# Fitting a nanobody to an oily groove with charged edges

Some protein surfaces offer a binder mostly grease. This one is a shallow, helix-lined patch of leucines, isoleucines, valines and aromatic rings, with a few charged residues around it. Oily side chains must fill the patch closely, while any polar or charged group needs a partner at the edge. The difficulty lies in meeting both demands on a few short loops.

The target is a bacterial addiction module antidote protein of the HigA family, the antitoxin half of a toxin-antitoxin pair. The binder is a nanobody, whose three variable loops are called CDR1, CDR2 and CDR3. Everything below, structures and binding outcomes alike, was computed rather than measured, and only experiments could confirm it. Residues are numbered sequentially along each chain.

Target sequence: MVTAHALAIDLRVPAPRINDIVRERRSITPDTALRLARYFGTTPQFWLNLQSSFDLRKAEREVGDKVAKEVRPMSRAA

Starting nanobody: QVQLQESGGGLVQPGGSLRLSCAASGLIFSVSSVGWFRQAPGKEREFVAMIRGLDGSTDYADSVKGRFTISRDNGKNTVYLQMDSLKPEDTAVYYCAAGFRLGGTLRSESDADSWGQGTQVTVSS

Structure prediction before any mutation:
Amino acid sequence: MVTAHALAIDLRVPAPRINDIVRERRSITPDTALRLARYFGTTPQFWLNLQSSFDLRKAEREVGDKVAKEVRPMSRAA
Amino acid sequence: QVQLQESGGGLVQPGGSLRLSCAASGLIFSVSSVGWFRQAPGKEREFVAMIRGLDGSTDYADSVKGRFTISRDNGKNTVYLQMDSLKPEDTAVYYCAAGFRLGGTLRSESDADSWGQGTQVTVSS
């Protein structure tokens, strides 16, 4: 029912911002989180937590193996 | 914050049809990606179908493509899974899931931010 274009109008942001978020080309920033929170009746932190979880999942897929290979856990005394 | 409620499960003969519903309260549901996963006894939960928020694009597991249809109802916070040509292999608990990050993917369990409690579908003669 709600489209990206209609949402952008209601949030008072350019439509490309919402379209890019939907296509995973743009992060939900604190400014966008404040607008979404007021619009939907949530906390702004709700939206930032969703973005943080998304970012972590993406990073794990893209560089997780590389990080595991090249970064050693801190070692205690031998 | 968003609670999901499945309905429409039951017992049906092979070749039959069922329509599952997933209803939610809250304005966020209207922009959420929503989907269905299923778990057969002794098996891992698997992706079945999803419909993205905001653009309405759909995606299906190969095993159900052409037989199942996901849709979102205009004017209601409800997503439907129409299941046609049901086979014994479709027997499972079906779970509704939602991802709240504006139109995100929902093909993996880790993409879900909320789950329903499940509805049993049994296909048996």

## The starting interface

In the starting model, the binder's CDR1 laid L27 and V31 against the target's F40, with V31 also touching V2, and set I28 against F46 and W47. In CDR2, L54 met T3 and A4. From the framework, N74 touched M1. CDR3 supplied the rest: F100 lay against F46 and L50, R101 against F54, and L102 reached L7, I21, L36 and W47.

## CDR2 against the target's first residues

The first mutant paired two CDR2 swaps, R to K at position 52 and L to F at position 54. Introduced into the starting design, they were predicted to produce a clear gain in binding to the target. Residue 52 had no lasting contact with the target before or after. At 54, leucine had touched T3 and A4; phenylalanine kept both and added L7 and V22. The larger aromatic ring probably covers more of this oily surface, though the two swaps were not separated. Both were carried forward, making this mutant the current lead.

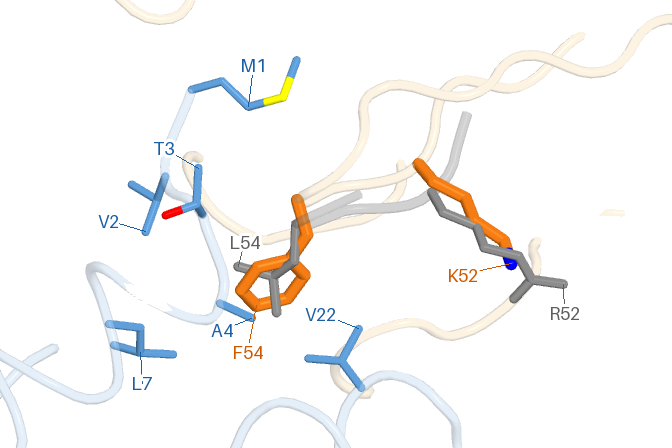
L to F at position 54 and R to K at position 52, with the old side chains in gray, the new ones in orange and target residues T3, A4, L7 and V22 among those in blue. In every panel, a dashed line is a polar contact in that particular model; the description keeps to bonds found in a majority of the models.

Next came F to D at position 54 in CDR2, together with F to L at position 100 in CDR3. Predicted binding deteriorated sharply versus the current lead, which stayed in place. F54 had been lying against T3, A4, L7 and V22, and F100 against F46 and L50. The model found no trustworthy pose for the mutant, so its new contacts are unknown. A negative charge in place of an oily ring is a plausible cause at 54, but the swap at 100 may have contributed.

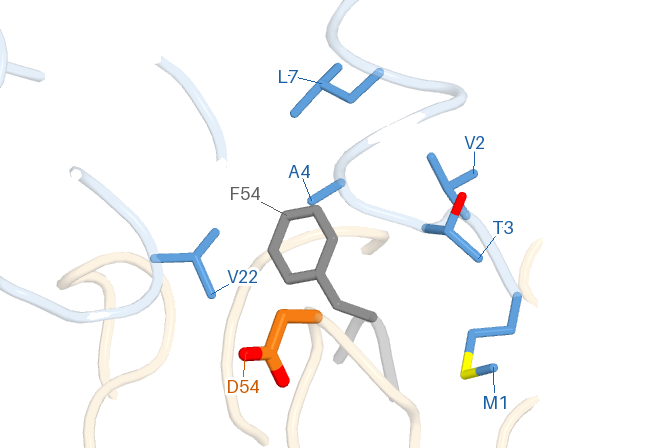
F to D at position 54, near target residues T3, A4, L7 and V22.

Another mutant combined L to S at position 27 in CDR1 with F to N at position 54. In terms of binding the target, the pair presumably made the binder far inferior to the current lead, so neither swap was kept. L27 had rested on F40, and F54 on its four neighbors, T3, A4, L7 and V22. No reliable pose emerged for the replacements. Both are smaller or more polar than what they replaced, which probably suits oily surroundings poorly; the share of each is unknown.

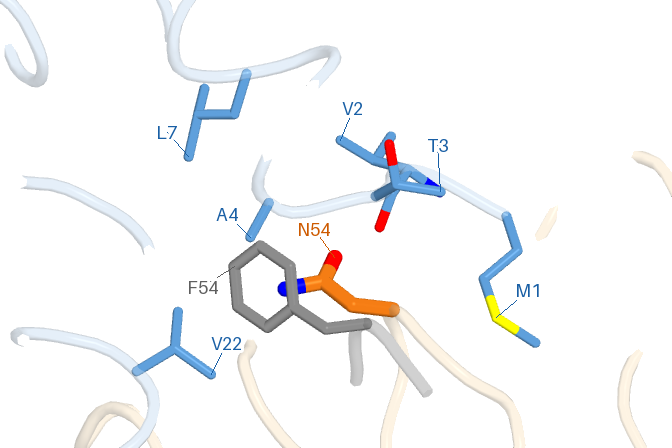
F to N at position 54, with the variant laid onto the earlier design's pose beside target residues T3, A4, L7 and V22.

The following mutant carried F to A at position 54 and G to L at position 103, in CDR3. Versus the current lead, it was probably a much weaker binder, and the lead was unchanged. Alanine is oily but small, so it could hardly cover what F54 had covered on T3, A4, L7 and V22. G103 had only grazed V22 and E24, and a leucine there adds bulk. Either change could have hurt, and the model gave no dependable pose to choose between them.

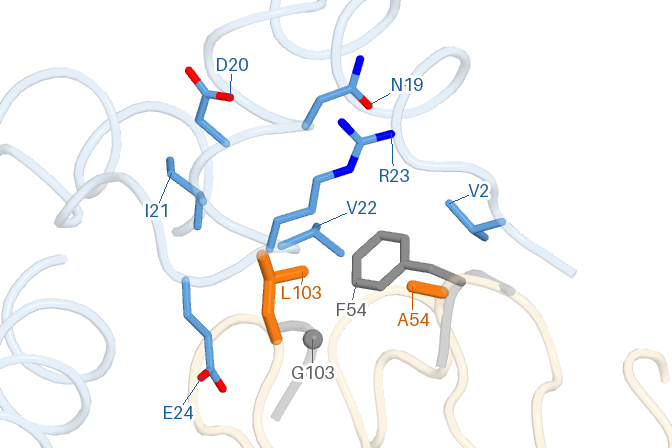
F to A at position 54 and G to L at position 103, with the variant laid onto the earlier design's pose near target residues I21, V22 and E24.

Then F to T at position 54 was joined by L to R at position 102 in CDR3. The predicted outcome for engagement of the target was a large loss, and the lead stood. L102 had been nestled among I21, L36 and W47, an oily setting where an added positive charge is likely to be costly. Threonine at 54 is also smaller and more polar than phenylalanine. With no settled pose, the damage can't be divided between them.

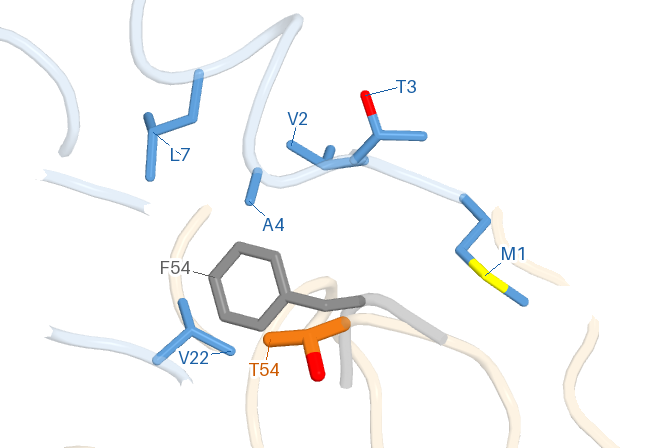
F to T at position 54, with the variant laid onto the earlier design's pose beside target residues T3, A4, L7 and V22.

## The oily core and its charged rim

The next mutant made two milder swaps, I to L at position 28 in CDR1 and L to M at position 102 in CDR3. Built from the current lead, it was predicted to be a much weaker binder toward the target, and it was set aside. I28 had sat against F46 and W47, and L102 against I21, L36 and W47. Both replacements remain oily, so lost greasiness is not an obvious explanation. Side-chain shape may matter here, but without a confident model the contacts can't show it.

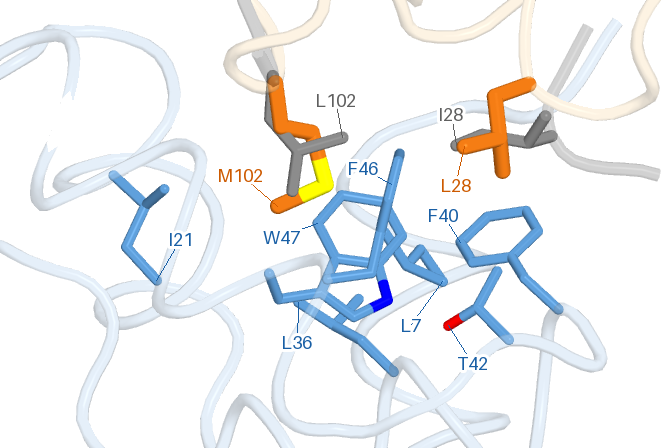
L to M at position 102 and I to L at position 28, near target residues I21, L36, F46 and W47.

A single swap followed: S to N at position 110, in CDR3. Introduced into the current lead, it was predicted to produce no net change in binding to the target, and the lead kept its serine. S110 had made only slight contact with R57, and N110 did the same. One small, uncharged polar side chain replaced another at the margin, which probably explains the even result.

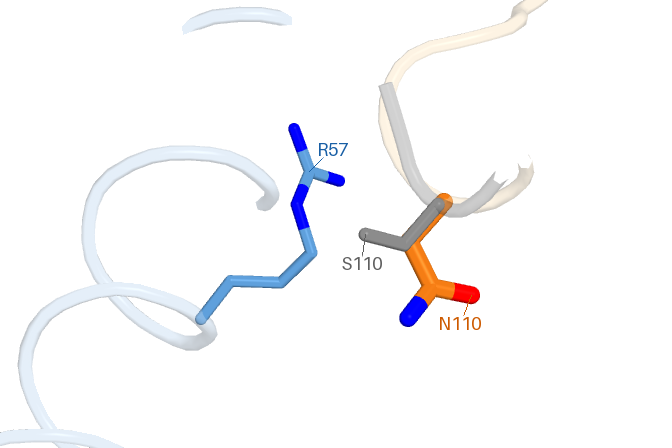
S to N at position 110, beside target residue R57.

The same position was then tried as S to D, alongside D to G at position 113, also in CDR3. Predicted binding fell steeply versus the current lead, which was retained. D110 did find partners: its side chain formed a salt bridge with R61, and its backbone hydrogen-bonded to R57. Elsewhere, however, L27 lost F40, I28 exchanged F46 for F40, and F100 left F46 for S53 and F54. G113 also gave up D113's slight touch on L50. The new charge pair probably did not repay this disturbance of the oily contacts, though the two swaps remain entangled.

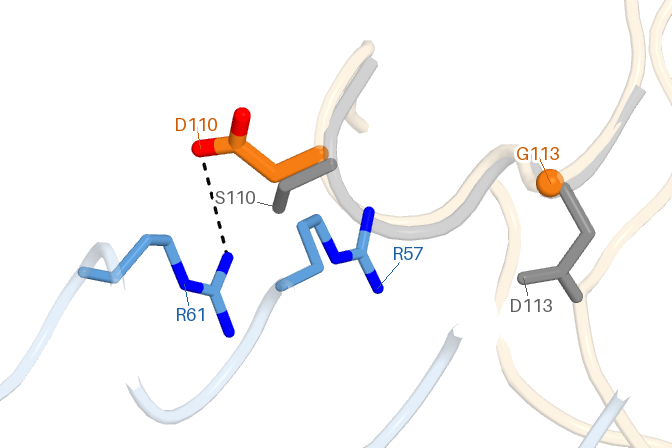
S to D at position 110 and D to G at position 113, with the old binder laid onto the new pose near target residues R57 and R61.

In CDR2, G to D at position 56 was tested alone. In terms of binding the target, it presumably made the binder inferior to the current lead, by a plain margin, so glycine stayed. G56 had merely brushed M1, while D56 rested more firmly on it. Meanwhile, the binder's R101 lost its salt bridge with E24, and its side chain hydrogen-bonded to the backbones of I21 and R26 instead. Giving up that charge pair may have outweighed the extra contact with M1.

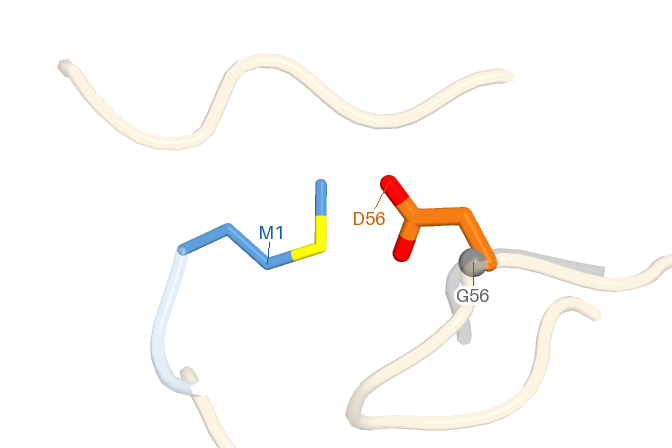
G to D at position 56, beside target residue M1.

Two CDR3 swaps came next, F to I at position 100 and G to F at position 103. Versus the current lead, this variant was probably a far weaker binder, and it was not adopted. F100 had lain against F46 and L50; isoleucine is oily but lacks the aromatic ring. G103 had skimmed V22 and E24, where phenylalanine is much bulkier. Lost aromaticity, added bulk or both could be at fault, and no dependable pose was available to decide.

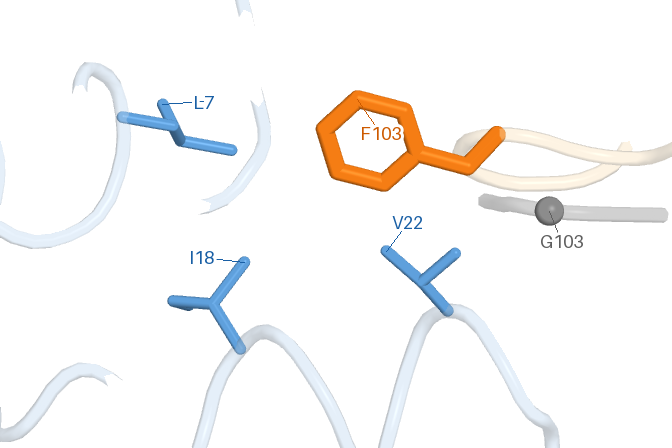
G to F at position 103, near target residues L7, I18 and V22.

A triple mutant combined D to Y at position 55 in CDR2 with R to N at position 101 and S to T at position 110 in CDR3. The predicted outcome for engagement of the target was a large loss, leaving the lead as it was. D55 had only skimmed M1, and S110 only R57. R101 was much more involved, touching F54 and holding a salt bridge with E24. Asparagine has no charge to maintain that bridge, a likely contributor, but the model was unsettled and three changes were in play.

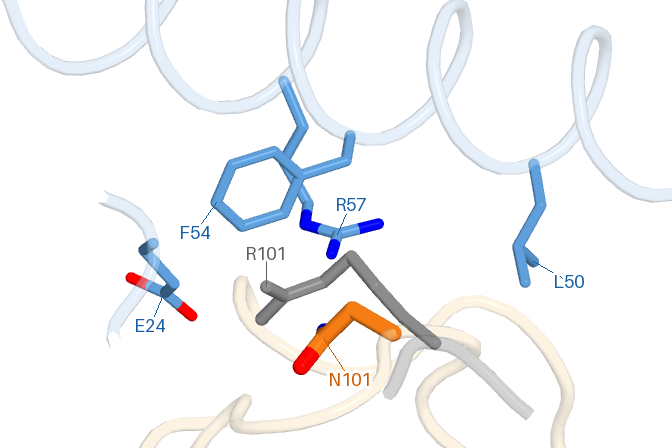
R to N at position 101, near target residues E24, L50, F54 and R57.

## CDR1 beside F40

Attention returned to CDR1 with L to R at position 27, on its own. Built from the current lead, this mutant was predicted to be plainly the stronger binder toward the target. L27 had rested on F40. R27 still did, and its side chain added a hydrogen bond to the backbone of Y39. A long side chain with both an oily stem and a polar end probably suits this spot better than a purely oily one. R27 was carried forward in the new lead.

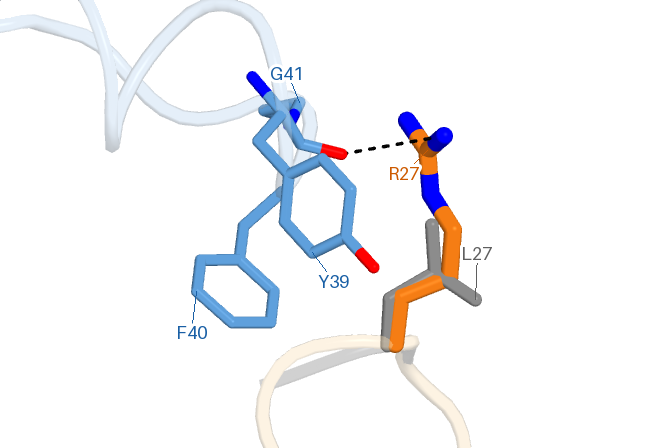
L to R at position 27, near target residues Y39, F40 and G41.

On that lead, a triple mutant brought S to I at position 30 in CDR1, F to L at position 54 in CDR2 and F to L at position 100 in CDR3. Introduced together, they were predicted to produce a large loss in binding to the target, and none was kept. I30 rested on V2, where S30 had only grazed M1, V2 and F40. L100 kept F100's contacts with F46 and L50. L54, however, touched only V2 in place of T3, A4, L7 and V22, and R27 lost its hydrogen bond to Y39. The reduced coverage around 54 is a reasonable suspect, not an isolated cause.

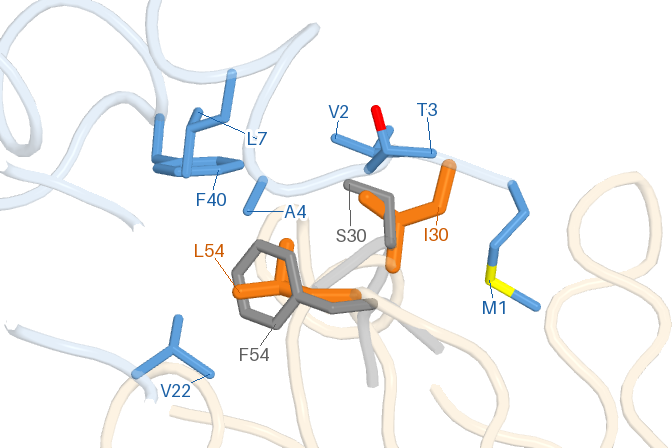
F to L at position 54 and S to I at position 30, near target residues V2, T3, A4, L7 and V22.

## CDR3 near E24 and R57

F to L at position 54 appeared again, now with S to E at position 110 in CDR3. Predicted binding deteriorated versus the current lead, plainly though not drastically, and the lead held. E110 gained a salt bridge with R61 and a backbone hydrogen bond to R57. L54 kept only T3 of F54's four contacts, although L102 picked up L7. The new charge pair apparently did not make up for the smaller oily footprint, if that was indeed the cause.

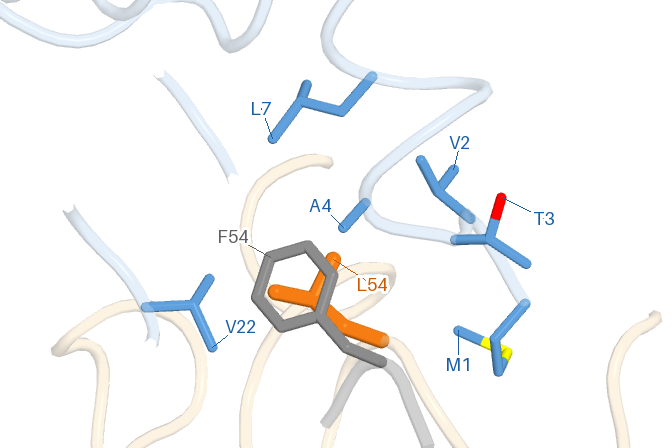
F to L at position 54, near target residues T3, A4, L7 and V22.

Next, R to F at position 101 was tried alone. In terms of binding the target, it presumably made the binder far inferior to the current lead, so arginine stayed. R101 had touched F54 and formed its salt bridge with E24. F101 kept F54 and gained L50 and Q51, but could not pair with E24's charge. Here the lost charge pairing probably mattered more than the added contacts.

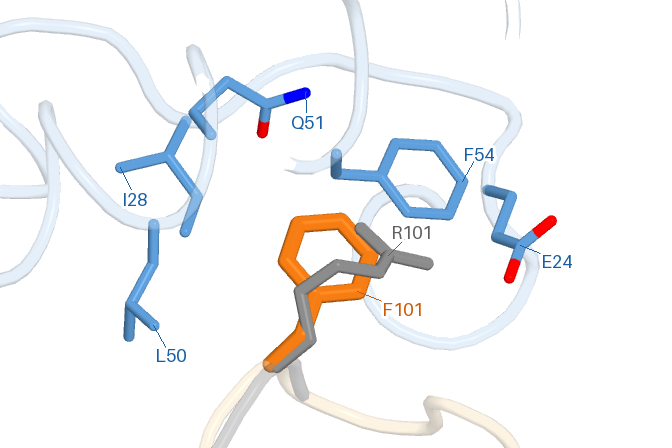
R to F at position 101, near target residues E24, L50, Q51 and F54.

The same arginine was then replaced by histidine: R to H at position 101. Versus the current lead, the H101 variant was probably a much weaker binder, and it went no further. H101 still rested on F54, but all contact with E24 was gone. Histidine is shorter than arginine and usually carries little positive charge, which likely makes it a poor substitute opposite a glutamate.

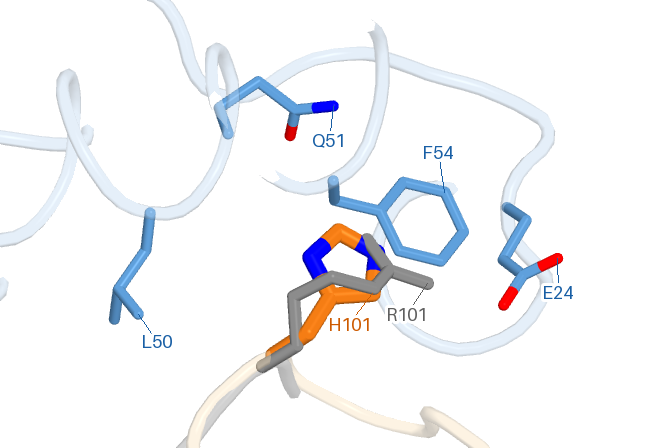
R to H at position 101, near target residues E24, L50, Q51 and F54.

## CDR2 and its neighbors

Back in CDR2, a single swap enlarged the aromatic group: F to W at position 54. The predicted outcome for engagement of the target was a large loss, and phenylalanine remained. The contacts do not explain this. W54 kept T3, A4, L7 and V22 and added V2, while S110 gained a backbone hydrogen bond to R57 and D113 settled against L50. Tryptophan's extra bulk may carry a cost that a contact list does not reveal.

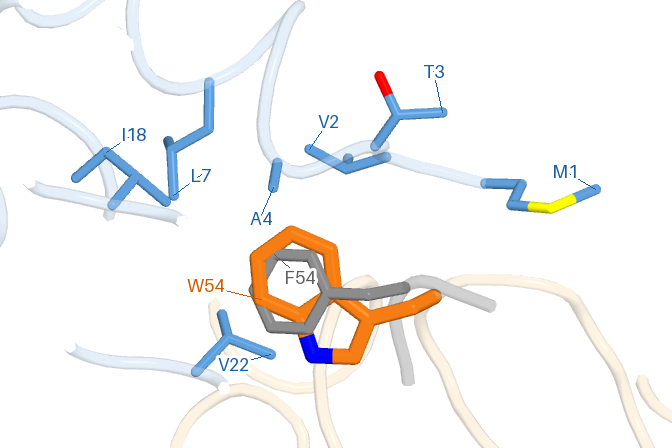
F to W at position 54, near target residues V2, T3, A4, L7 and V22.

Three adjacent CDR2 residues then changed together: F to S at position 54, D to I at position 55 and G to E at position 56. Built from the current lead, this mutant was predicted to be far weaker toward the target, and the lead was unchanged. F54 had held the main contacts, while D55 and G56 had only skimmed M1. Replacing the ring with a small polar serine probably hurt, but no reliable pose emerged, and the neighboring swaps may share the blame.

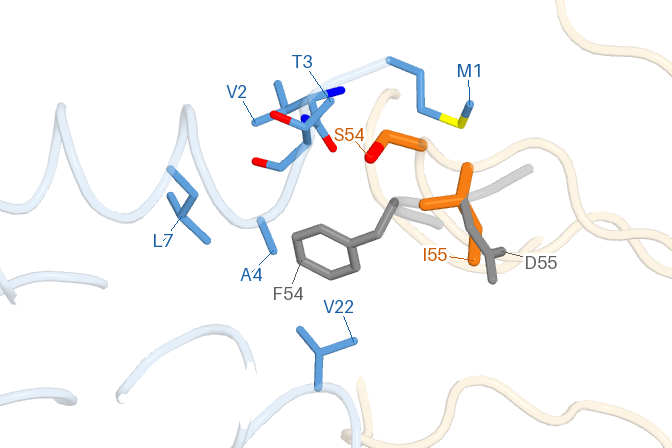
F to S at position 54 and D to I at position 55, with the variant laid onto the earlier design's pose near target residues M1, T3, A4, L7 and V22.

## CDR1 and CDR3 together

Another triple mutant joined R to K at position 27 in CDR1 with G to V at position 104 and S to N at position 110 in CDR3. Introduced into the current lead, the three were predicted to produce a plain gain in binding to the target, and all were carried forward. The contacts do not say why. K27 stayed on F40 but lost the hydrogen bond to Y39, V104 gave up G104's faint touch on E24, and N110 still only grazed R57. R101 also rested less closely on E24, though their salt bridge remained. S to N at 110 had been neutral alone in an earlier lead, so the gain may lie with 27, 104 or the combination.

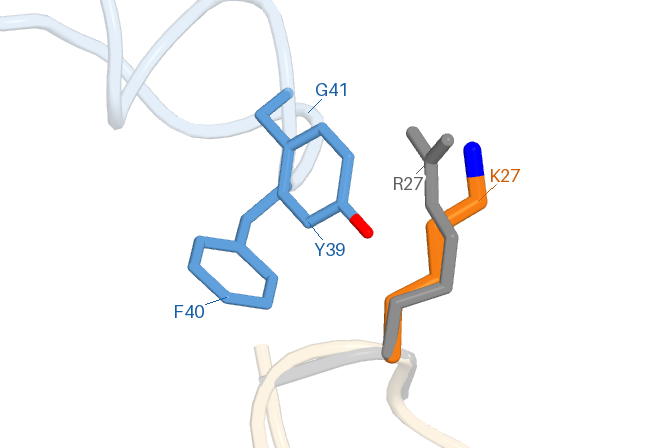
R to K at position 27, near target residues Y39, F40 and G41.

## The finished design

That mutant was the best of the series, and its predicted binding was far better than the starting design's. It carries K27, K52, F54, V104 and N110.

Final nanobody: QVQLQESGGGLVQPGGSLRLSCAASGKIFSVSSVGWFRQAPGKEREFVAMIKGFDGSTDYADSVKGRFTISRDNGKNTVYLQMDSLKPEDTAVYYCAAGFRLGVTLRSENDADSWGQGTQVTVSS

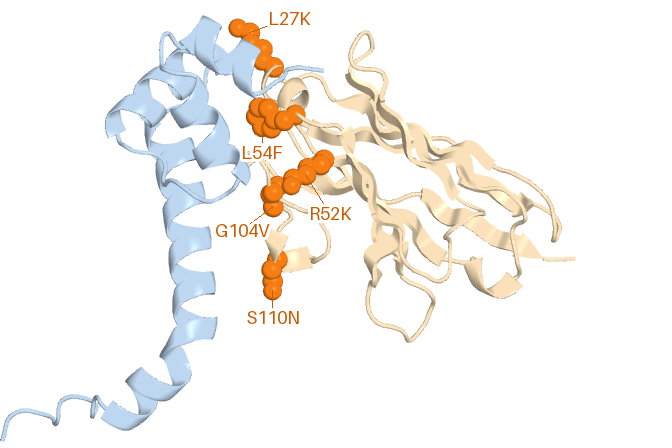
The whole final complex, with the target in pale blue, the binder in pale orange and the side chains that differ from the start as orange spheres.

## What this target wants from a binder

The predictions favor phenylalanine at position 54, where it covers T3, A4, L7 and V22. Tryptophan alone was predicted to be much worse despite similar contacts. Leucine, alanine, threonine, serine, asparagine and aspartate all appeared in weaker designs, though always alongside other changes.

Position 101 favors arginine, which can pair with E24 while resting on F54. Phenylalanine and histidine each failed to replace it in single-swap predictions. At position 27, a long, positively charged side chain lying along F40 looks better than leucine. Arginine's advantage was isolated; lysine's was not, and the hydrogen bond to Y39 seems dispensable.

I28, F100 and L102 fill the oily core around I21, L36, F46, W47 and L50. The predictions favor leaving them alone, since even oily replacements accompanied large losses, but none was tested singly. V31 and N74 also make contacts, but were never varied.

At the rim, position 110 tolerates serine or asparagine. Acidic residues there reached R61, yet only in designs that were weaker overall. Glycine is favored over aspartate at position 56, and bulky side chains at position 103 are a risk, though not an isolated one. Overall, the predictions favor a close oily fit, a positive charge facing E24, and caution about buying new edge contacts at the expense of either.